A tryptophan sits near the end of a helix in the target, an RNA polymerase sigma-70 region 4 domain-containing protein. Beside it runs a long helix that displays greasy side chains, several glutamates and an arginine. The starting design, a 67-residue minibinder, laid two helices across this surface.

Target sequence: MLDTFTLYNDLCVEIEIIKEQLNLTERELEYWFGVKMHDWNRDGIPLGAKGVAKFGVLPALEQAEIKITSINKLRGRLEELEASKEKMETLMRSYEGVPKKIAYMRFVEGKSLKTIAEELKYSYDYVRELMSKMKKVM

Starting binder sequence: SVAEEVKASIRALRGIAIALQESGLDTPEAQAAILSALRTLLPILVDAWEEEDRRRRRRRRGGRHHQ

Backbone model:
Amino acid sequence: MLDTFTLYNDLCVEIEIIKEQLNLTERELEYWFGVKMHDWNRDGIPLGAKGVAKFGVLPALEQAEIKITSINKLRGRLEELEASKEKMETLMRSYEGVPKKIAYMRFVEGKSLKTIAEELKYSYDYVRELMSKMKKVM
Amino acid sequence: SVAEEVKASIRALRGIAIALQESGLDTPEAQAAILSALRTLLPILVDAWEEEDRRRRRRRRGGRHHQ
């Protein structure tokens, strides 16, 4: 049970890493053409984009192909990871019993033990003890 | 897919640019034409990515807000 929540947290970290890699790769593509991604739906890309102006047309075409390929791979992996996250959330939402509900509130919803205790109308010490017992059973 | 079609077109433009360079015909006018072609392709790709993002958000929400 806690191994599933640990894997969920690891998955969330990987998703954030992939999102940052995607953003950086999009910025690199924008460097070559001198426009923001949203601006590409307007009248043309400026002819003097920094990458093209500095290195020429052939390197710009090569970088465009490389970056587009990388963006597509990152987008595909992000979709896979987000689908896996949703499947794990659905499974964990089906867990029964108070200890499993506390684990869901802690690891999926990100609530503090104090908040969990307040919402479930338990003492903080009781919630803390249940969390401690779940760590031993892992 | 649109992304694969755009990549193939960019690859073709690269091949043309190489051929022009090797034959000494990579004039400023030829370079500008190649850049113009690239500029028509990139918005198509961005639009495809944005539509994919909108579709993905709809799947996660389950379409509950279509009333």

A script made changes to the best design so far, called the parent sequence here, and each variant was compared with that parent. All structures and outcomes were computed, by predicting each complex and evaluating its interface, and none was measured.

The first variant made two changes in the binder's first helix, K7→Y and R11→N. K7 had lain against the target's I68 and T69, hydrogen bonding to the latter, and R11 had formed a salt bridge with target E65. This binder was predicted to underperform the parent sequence by a wide margin. The model could not place it reliably. Losing a charge pair and fitting in a bulky ring could each have been responsible.

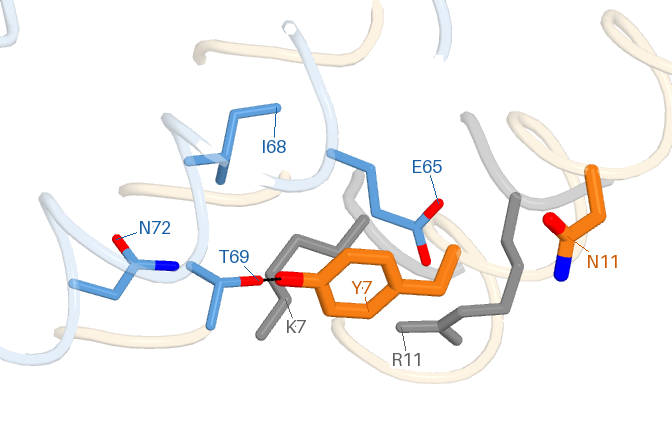
K7→Y and R11→N near the target's E65, I68, T69 and N72, with old side chains in gray, new ones in orange and target residues in blue. Dashes in these pictures mark polar contacts in a single prediction; the description keeps to bonds found in a majority of the models.

Next came E5→V and D53→F. The binder's E5 had no regular partner, while D53, on the second helix, paired with the target's R75. Following these changes, predicted binding was much weaker, and no dependable pose emerged. Phenylalanine cannot replace a carboxylate in a salt bridge, though the valine may have contributed too.

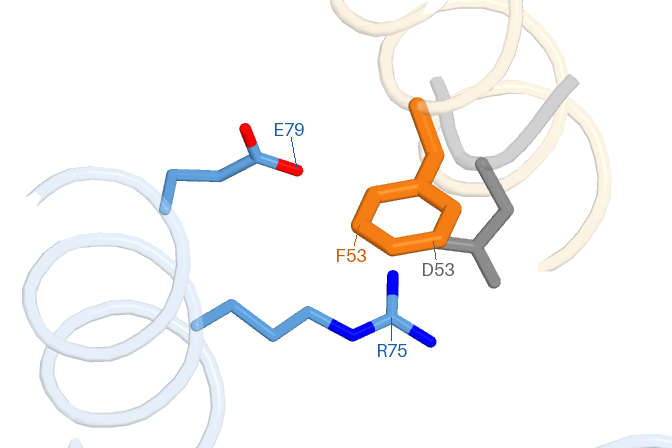
D53→F beside the target's R75 and E79.

S1→N altered the binder's free tip, and K7→V replaced the lysine that touched target I68 and T69. Given these changes, the binder was expected to bind better, and it became the parent sequence. N1 stayed clear of the target. V7 kept only the I68 contact, while binder I10 gained target A64 and binder V46 gained target N41. A compact hydrophobic group plausibly suited the isoleucine opposite, although neither change was tested alone.

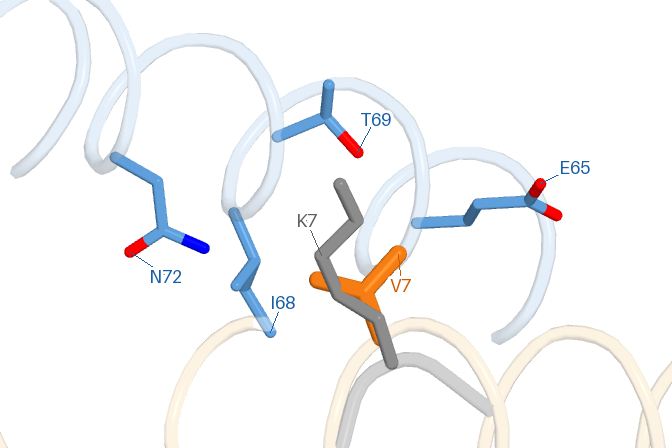
K7→V with the target's E65, I68, T69 and N72.

Another variant combined L13→M, at a leucine resting on the target's L61, with D53→F, at the aspartate paired with target R75. Against the parent sequence, it likely lost on binding. M13 still reached L61, but F53 found no lasting partner, and the binder's L35 and R39 let go of the target loop at I45 and L47. The missing salt bridge was a reasonable suspect, since both variants with F53 had fared poorly.

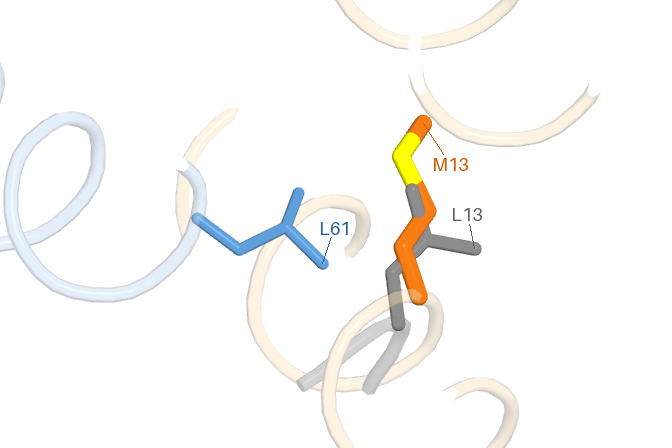
L13→M next to the target's L61.

R39→I, V46→L and D53→R all fell on the second helix. R39 had touched target L47 and hydrogen bonded to the backbone of target I45, V46 had sat against target W40 and N41, and D53 had paired with R75. This binder fell far short of the parent sequence in predicted binding. I39 touched I45 without the hydrogen bond, and L46 moved to the target's M37 and H38. R53 only grazed R75, and binder E52 lost its own bridge to that arginine. Setting one positive charge against another probably added to the damage.

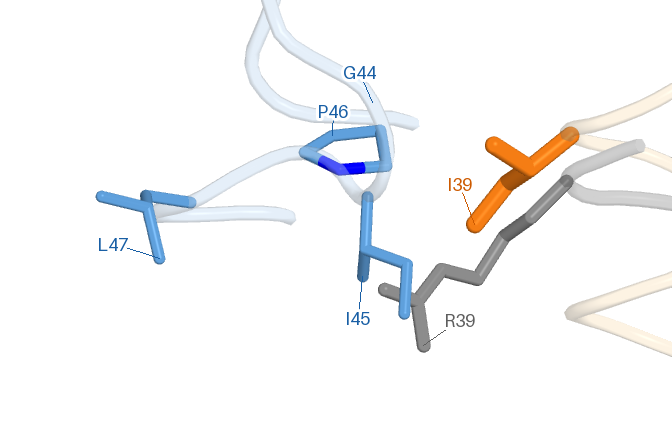
R39→I beside the target loop of G44, I45, P46 and L47.

Q31→I and P43→L replaced binder residues that touched the target's V57 and N41, respectively. Afterward, the binder was predicted to bind about as strongly as before, and the parent sequence stayed. I31 still met V57, and L43 leaned on the target's tryptophan, W40. Contacts gained elsewhere, including one with target M37, may have been offset by losses along the target's I45 loop.

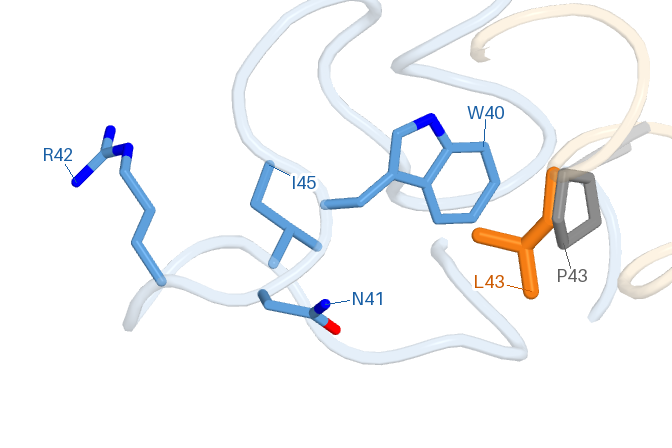
P43→L with the target's W40, N41, R42 and I45.

The next changes were E4→S, L45→E and R59→Y. The binder's E4 had just brushed target N72, L45 had nestled against target I68, and R59 had paired with target E79. With all three, the binder was expected to bind far worse. Its pose shifted, and none of the new side chains held a consistent contact. Glutamate is a poor partner for isoleucine and tyrosine has no positive charge to offer E79, so either change could have hurt.

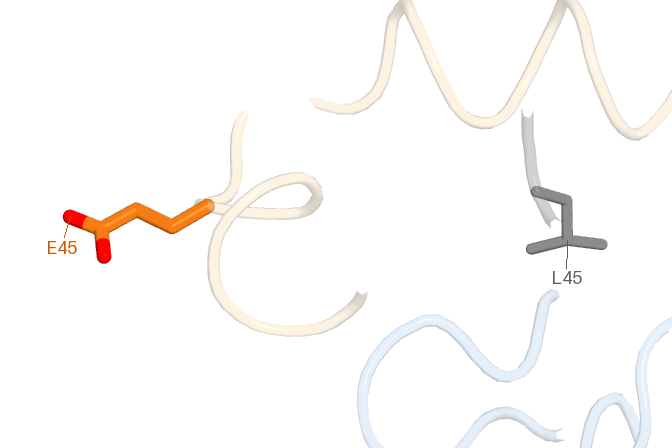
L45→E with the old and new binders superimposed, and no target residue near enough to be drawn.

E4→V revisited the binder residue at the fringe of target N72, and R60→F replaced an arginine that bridged the target's E82 and E86. Against the parent sequence, this variant likely tied on binding and was not kept. V4 hardly touched N72, F60 made no stable contact, and binder A3 picked up N72. The two salt bridges seemed dispensable, perhaps because charge pairs at a water-exposed edge often contribute little.

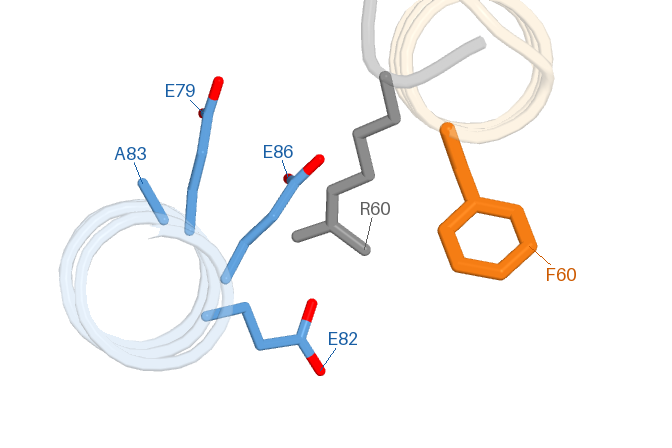
R60→F with the target's E79, E82, A83 and E86.

I18→R and Q31→N changed the binder residues lying on the target's L58 and V57, respectively. This binder outperformed the parent sequence in predicted binding and took its place. R18 kept the L58 contact and added a salt bridge to target E62, while N31 stayed on V57. Arginine can lay its carbon chain on a leucine and still reach an acid beyond, which may explain the gain, though the asparagine's share was unknown.

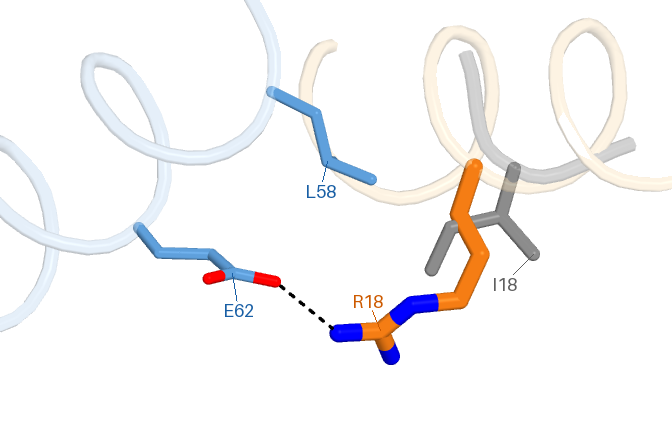
I18→R beside the target's L58 and E62.

Then came L13→I, A17→G and D47→P. The binder's L13 had rested on target L61, A17 had skimmed target L58 and L61, and D47 had skimmed target N41. Following these changes, the modelled binding was much weaker. The binder settled differently, with I13 and G17 only grazing the target, P47 against target R75, and the R18 salt bridge gone. Glycine and proline both tend to destabilize helices, and here each helix received one.

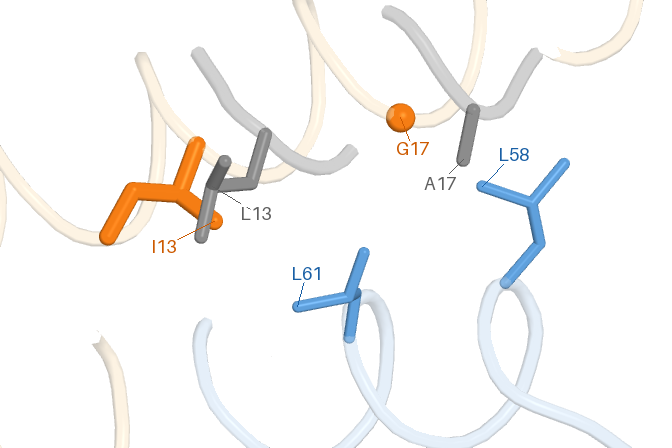
A17→G and L13→I opposite the target's L58 and L61.

I34→V shortened a binder side chain on target V57, and R39→H replaced the arginine lying on target L47. Given this pair, the binder was expected to bind worse. Yet V34 touched both V57 and L61 of the target, and H39 met target I45 and P46, with a hydrogen bond to the I45 backbone. These contacts did not explain the decline.

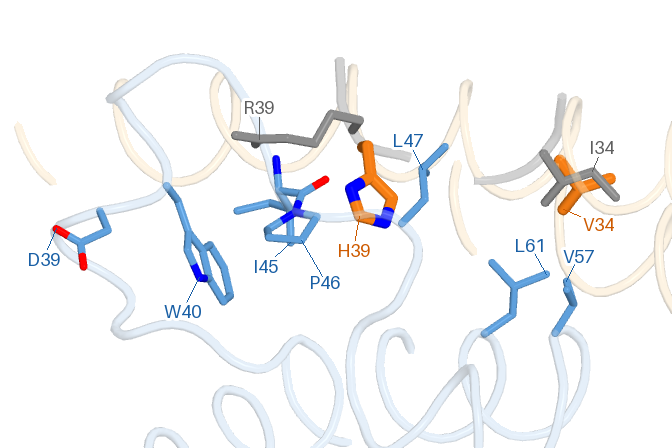
R39→H and I34→V with the target's W40, I45, P46, L47, V57 and L61.

P43→L returned alongside L45→V. In this parent the binder's P43 only brushed target W40 and N41, while L45 lay on target I68. The variant came out as a likely tie on binding, so the parent sequence remained. L43 reached target W40 and I45, and V45 held on to I68, although binder L42 lost W40 and R18 lost its salt bridge. A smaller hydrophobic residue appeared acceptable at binder position 45.

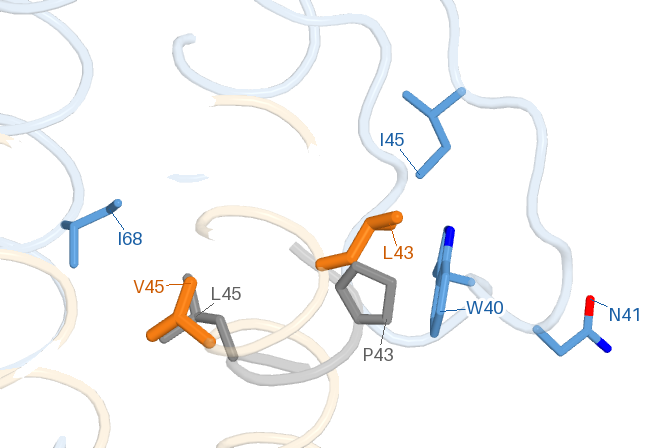
P43→L and L45→V with the target's W40, N41, I45 and I68.

A3→M, P43→I and D53→E were tried together. The binder's A3 had made a backbone hydrogen bond with target N72, P43 had lightly touched target W40 and N41, and D53 had paired with target R75. This binder was predicted to underperform the parent sequence. M3 lay against N72 and I43 against W40, but E53 scarcely met R75, and binder V7, R18 and I34 each lost a contact. The bridge to R75 may have depended on aspartate's length as well as its charge.

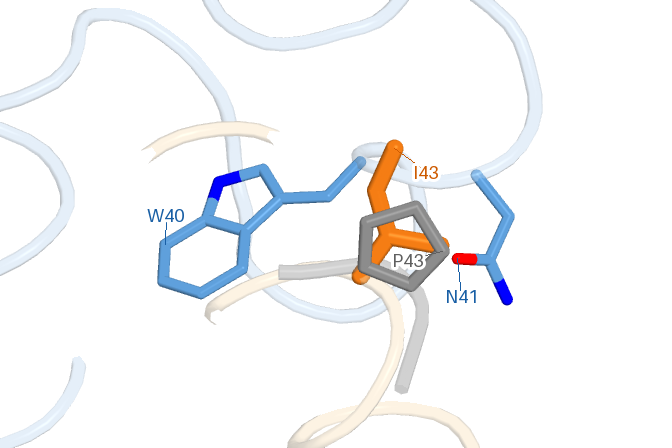
P43→I beside the target's W40 and N41.

L13→F and R14→E changed neighbors on the first helix. Both had touched the target's L61, and R14 had also lain along target E62 and formed a salt bridge with target E65. After these changes, computed binding was far weaker, and the binder's placement was uncertain. A glutamate facing two others would be expected to repel them, and the phenyl ring may have crowded L61.

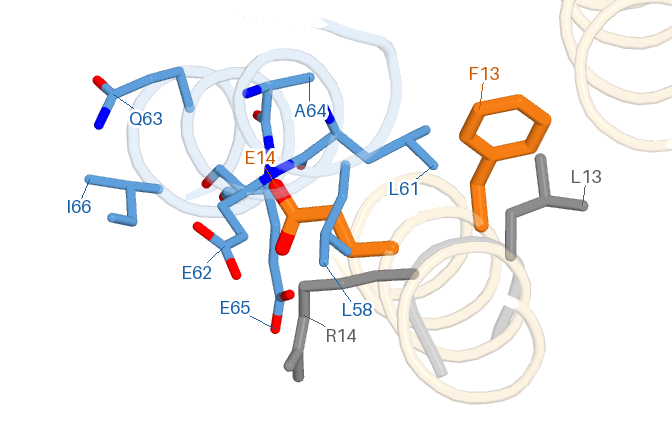
R14→E and L13→F, overlaid on the parent's pose, with the target's L58, L61, E62 and E65.

R14→K, I34→V and W49→Y each kept the character of the original residue. R14 had contacted the target's L61, E62 and E65, and I34 its V57. The binder's W49 had lain against target M37, I71 and R75, with a hydrogen bond to N72 and a backbone one to R75. With these changes, the binder was expected to bind better, and it became the parent sequence. All three replacements kept those contacts, while binder L42, P43 and V46 gained target I45, W40 and M37, respectively. Slightly smaller side chains may have let the second helix seat more closely, but no single change could be credited.

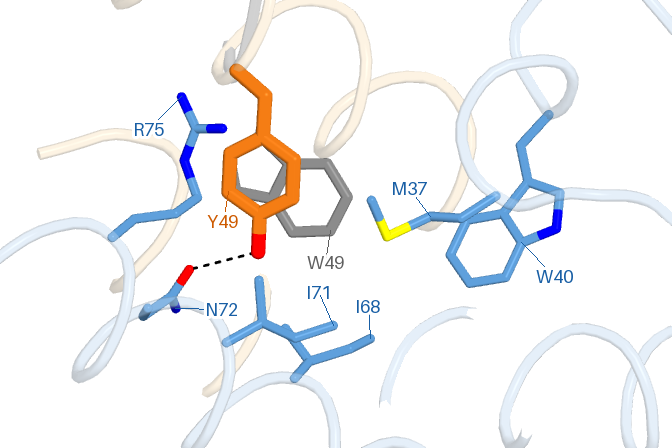
W49→Y among the target's M37, W40, I68, I71, N72 and R75.

N31→Q and Y49→W restored two starting residues, and P43→Y accompanied them. N31 had touched target V57, P43 target W40 and N41, and Y49 target M37, I71, N72 and R75. Against the parent sequence, this variant likely lost heavily on binding. Q31 stayed on V57, and Y43 met W40 and hydrogen bonded to the backbone of target G44. W49 gained target I68 but lacked M37 and the N72 hydrogen bond. Since Q31 and W49 had served in earlier parents, the bulky Y43 was a suspect, possibly in combination with the tryptophan.

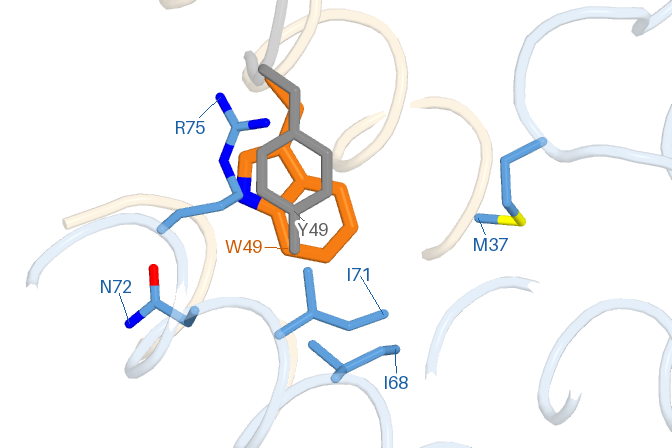
Y49→W with the target's M37, I68, I71, N72 and R75.

V34→E and L38→Q changed a binder valine on target V57 and a binder leucine on target F33 and L61. This binder was predicted to trail far behind the parent sequence, and no trustworthy pose was found. Pressing polar groups into that greasy patch probably stripped them of water without offering hydrogen bonds in return.

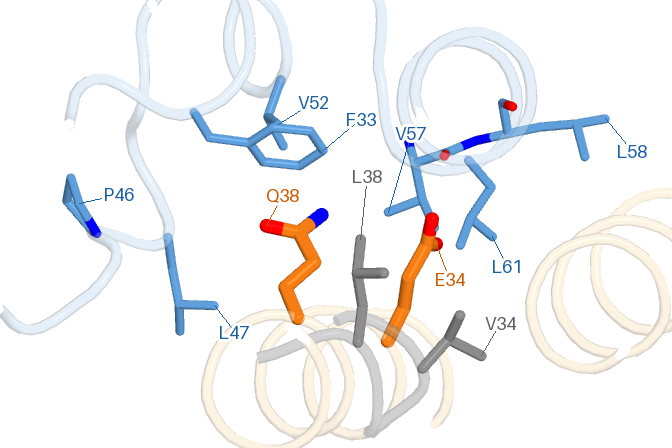
L38→Q and V34→E, overlaid on the parent's pose, with the target's F33, V52, V57 and L61.

P43→L was also paired with V46→E. Both old residues had touched the target's W40 and N41, and V46 had reached its M37 and H38 as well. Following these changes, the binder was predicted to bind more weakly. L43 kept only W40, E46 kept only H38 and W40, and binder R39 and D47 lost hydrogen bonds to the target. Leucine at 43 had appeared in two ties, which pointed toward the glutamate as the costlier change.

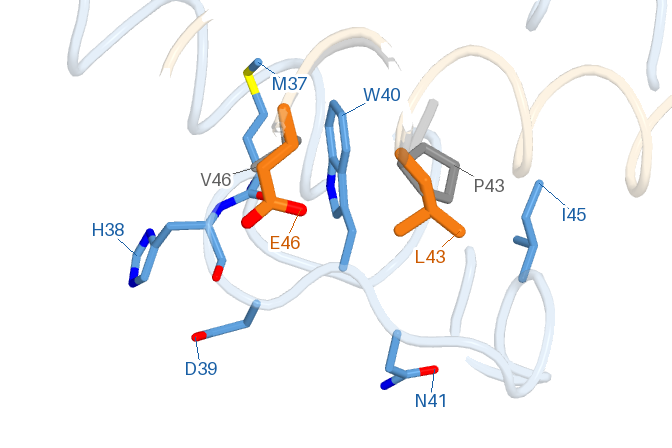
V46→E and P43→L with the target's M37, H38, W40, N41 and I45.

L13→F enlarged the binder residue on target L61, and V34→A trimmed the one on target V57. Given both, the binder was expected to bind far worse, and the model could not settle on its position. Both variants with F13 had ended this way, suggesting a poor fit for the ring, though alanine may also have left a gap at V57.

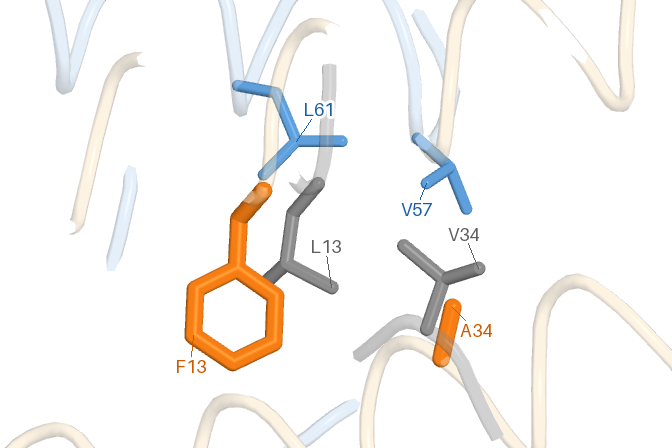
V34→A and L13→F, overlaid on the parent's pose, with the target's V57 and L61.

The best design overall carried S1→N, K7→V, R14→K, I18→R, Q31→N, I34→V and W49→Y. Its interface was modelled with confidence, and its predicted binding was far better than that of the starting design.

Final binder sequence: NVAEEVVASIRALKGIARALQESGLDTPEANAAVLSALRTLLPILVDAYEEEDRRRRRRRRGGRHHQ

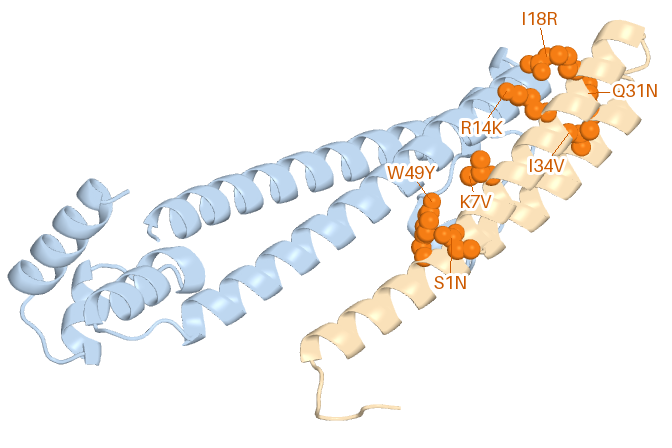
The whole final complex, with the target in pale blue, the binder in pale orange and side chains that differ from the start as orange spheres.

For this target, the predictions favored a core of modestly sized aliphatic side chains. Binder L13, V34, L35 and L38 covered the target's patch of F33, V52, V57 and L61, while V7 and L45 met target I68, and L42 and V46 flanked target W40. At binder position 49, the best design used tyrosine to lie against target M37 and I71 and hydrogen bond to N72. Proline at 43 was never bettered, though variants with leucine there could tie.

Around that core, the predictions favored complementary charges: binder R11 and K14 facing target E65, and E52 and especially D53 facing target R75. Binder R39 held the target's I45 loop. R18 arrived with a predicted gain, but its bridge to target E62 was absent from the final model, and the outlying bridges from binder R60 looked optional.

Because changes always came in groups, the warnings are inferences. The predictions argued against polar or charged residues at binder positions 34, 38, 45 and 46, large rings at 7, 13 and 43, and glycine or proline introduced within the helices. They also argued against giving up the aspartate at 53, or facing the target's E65 or R75 with a charge of the same sign.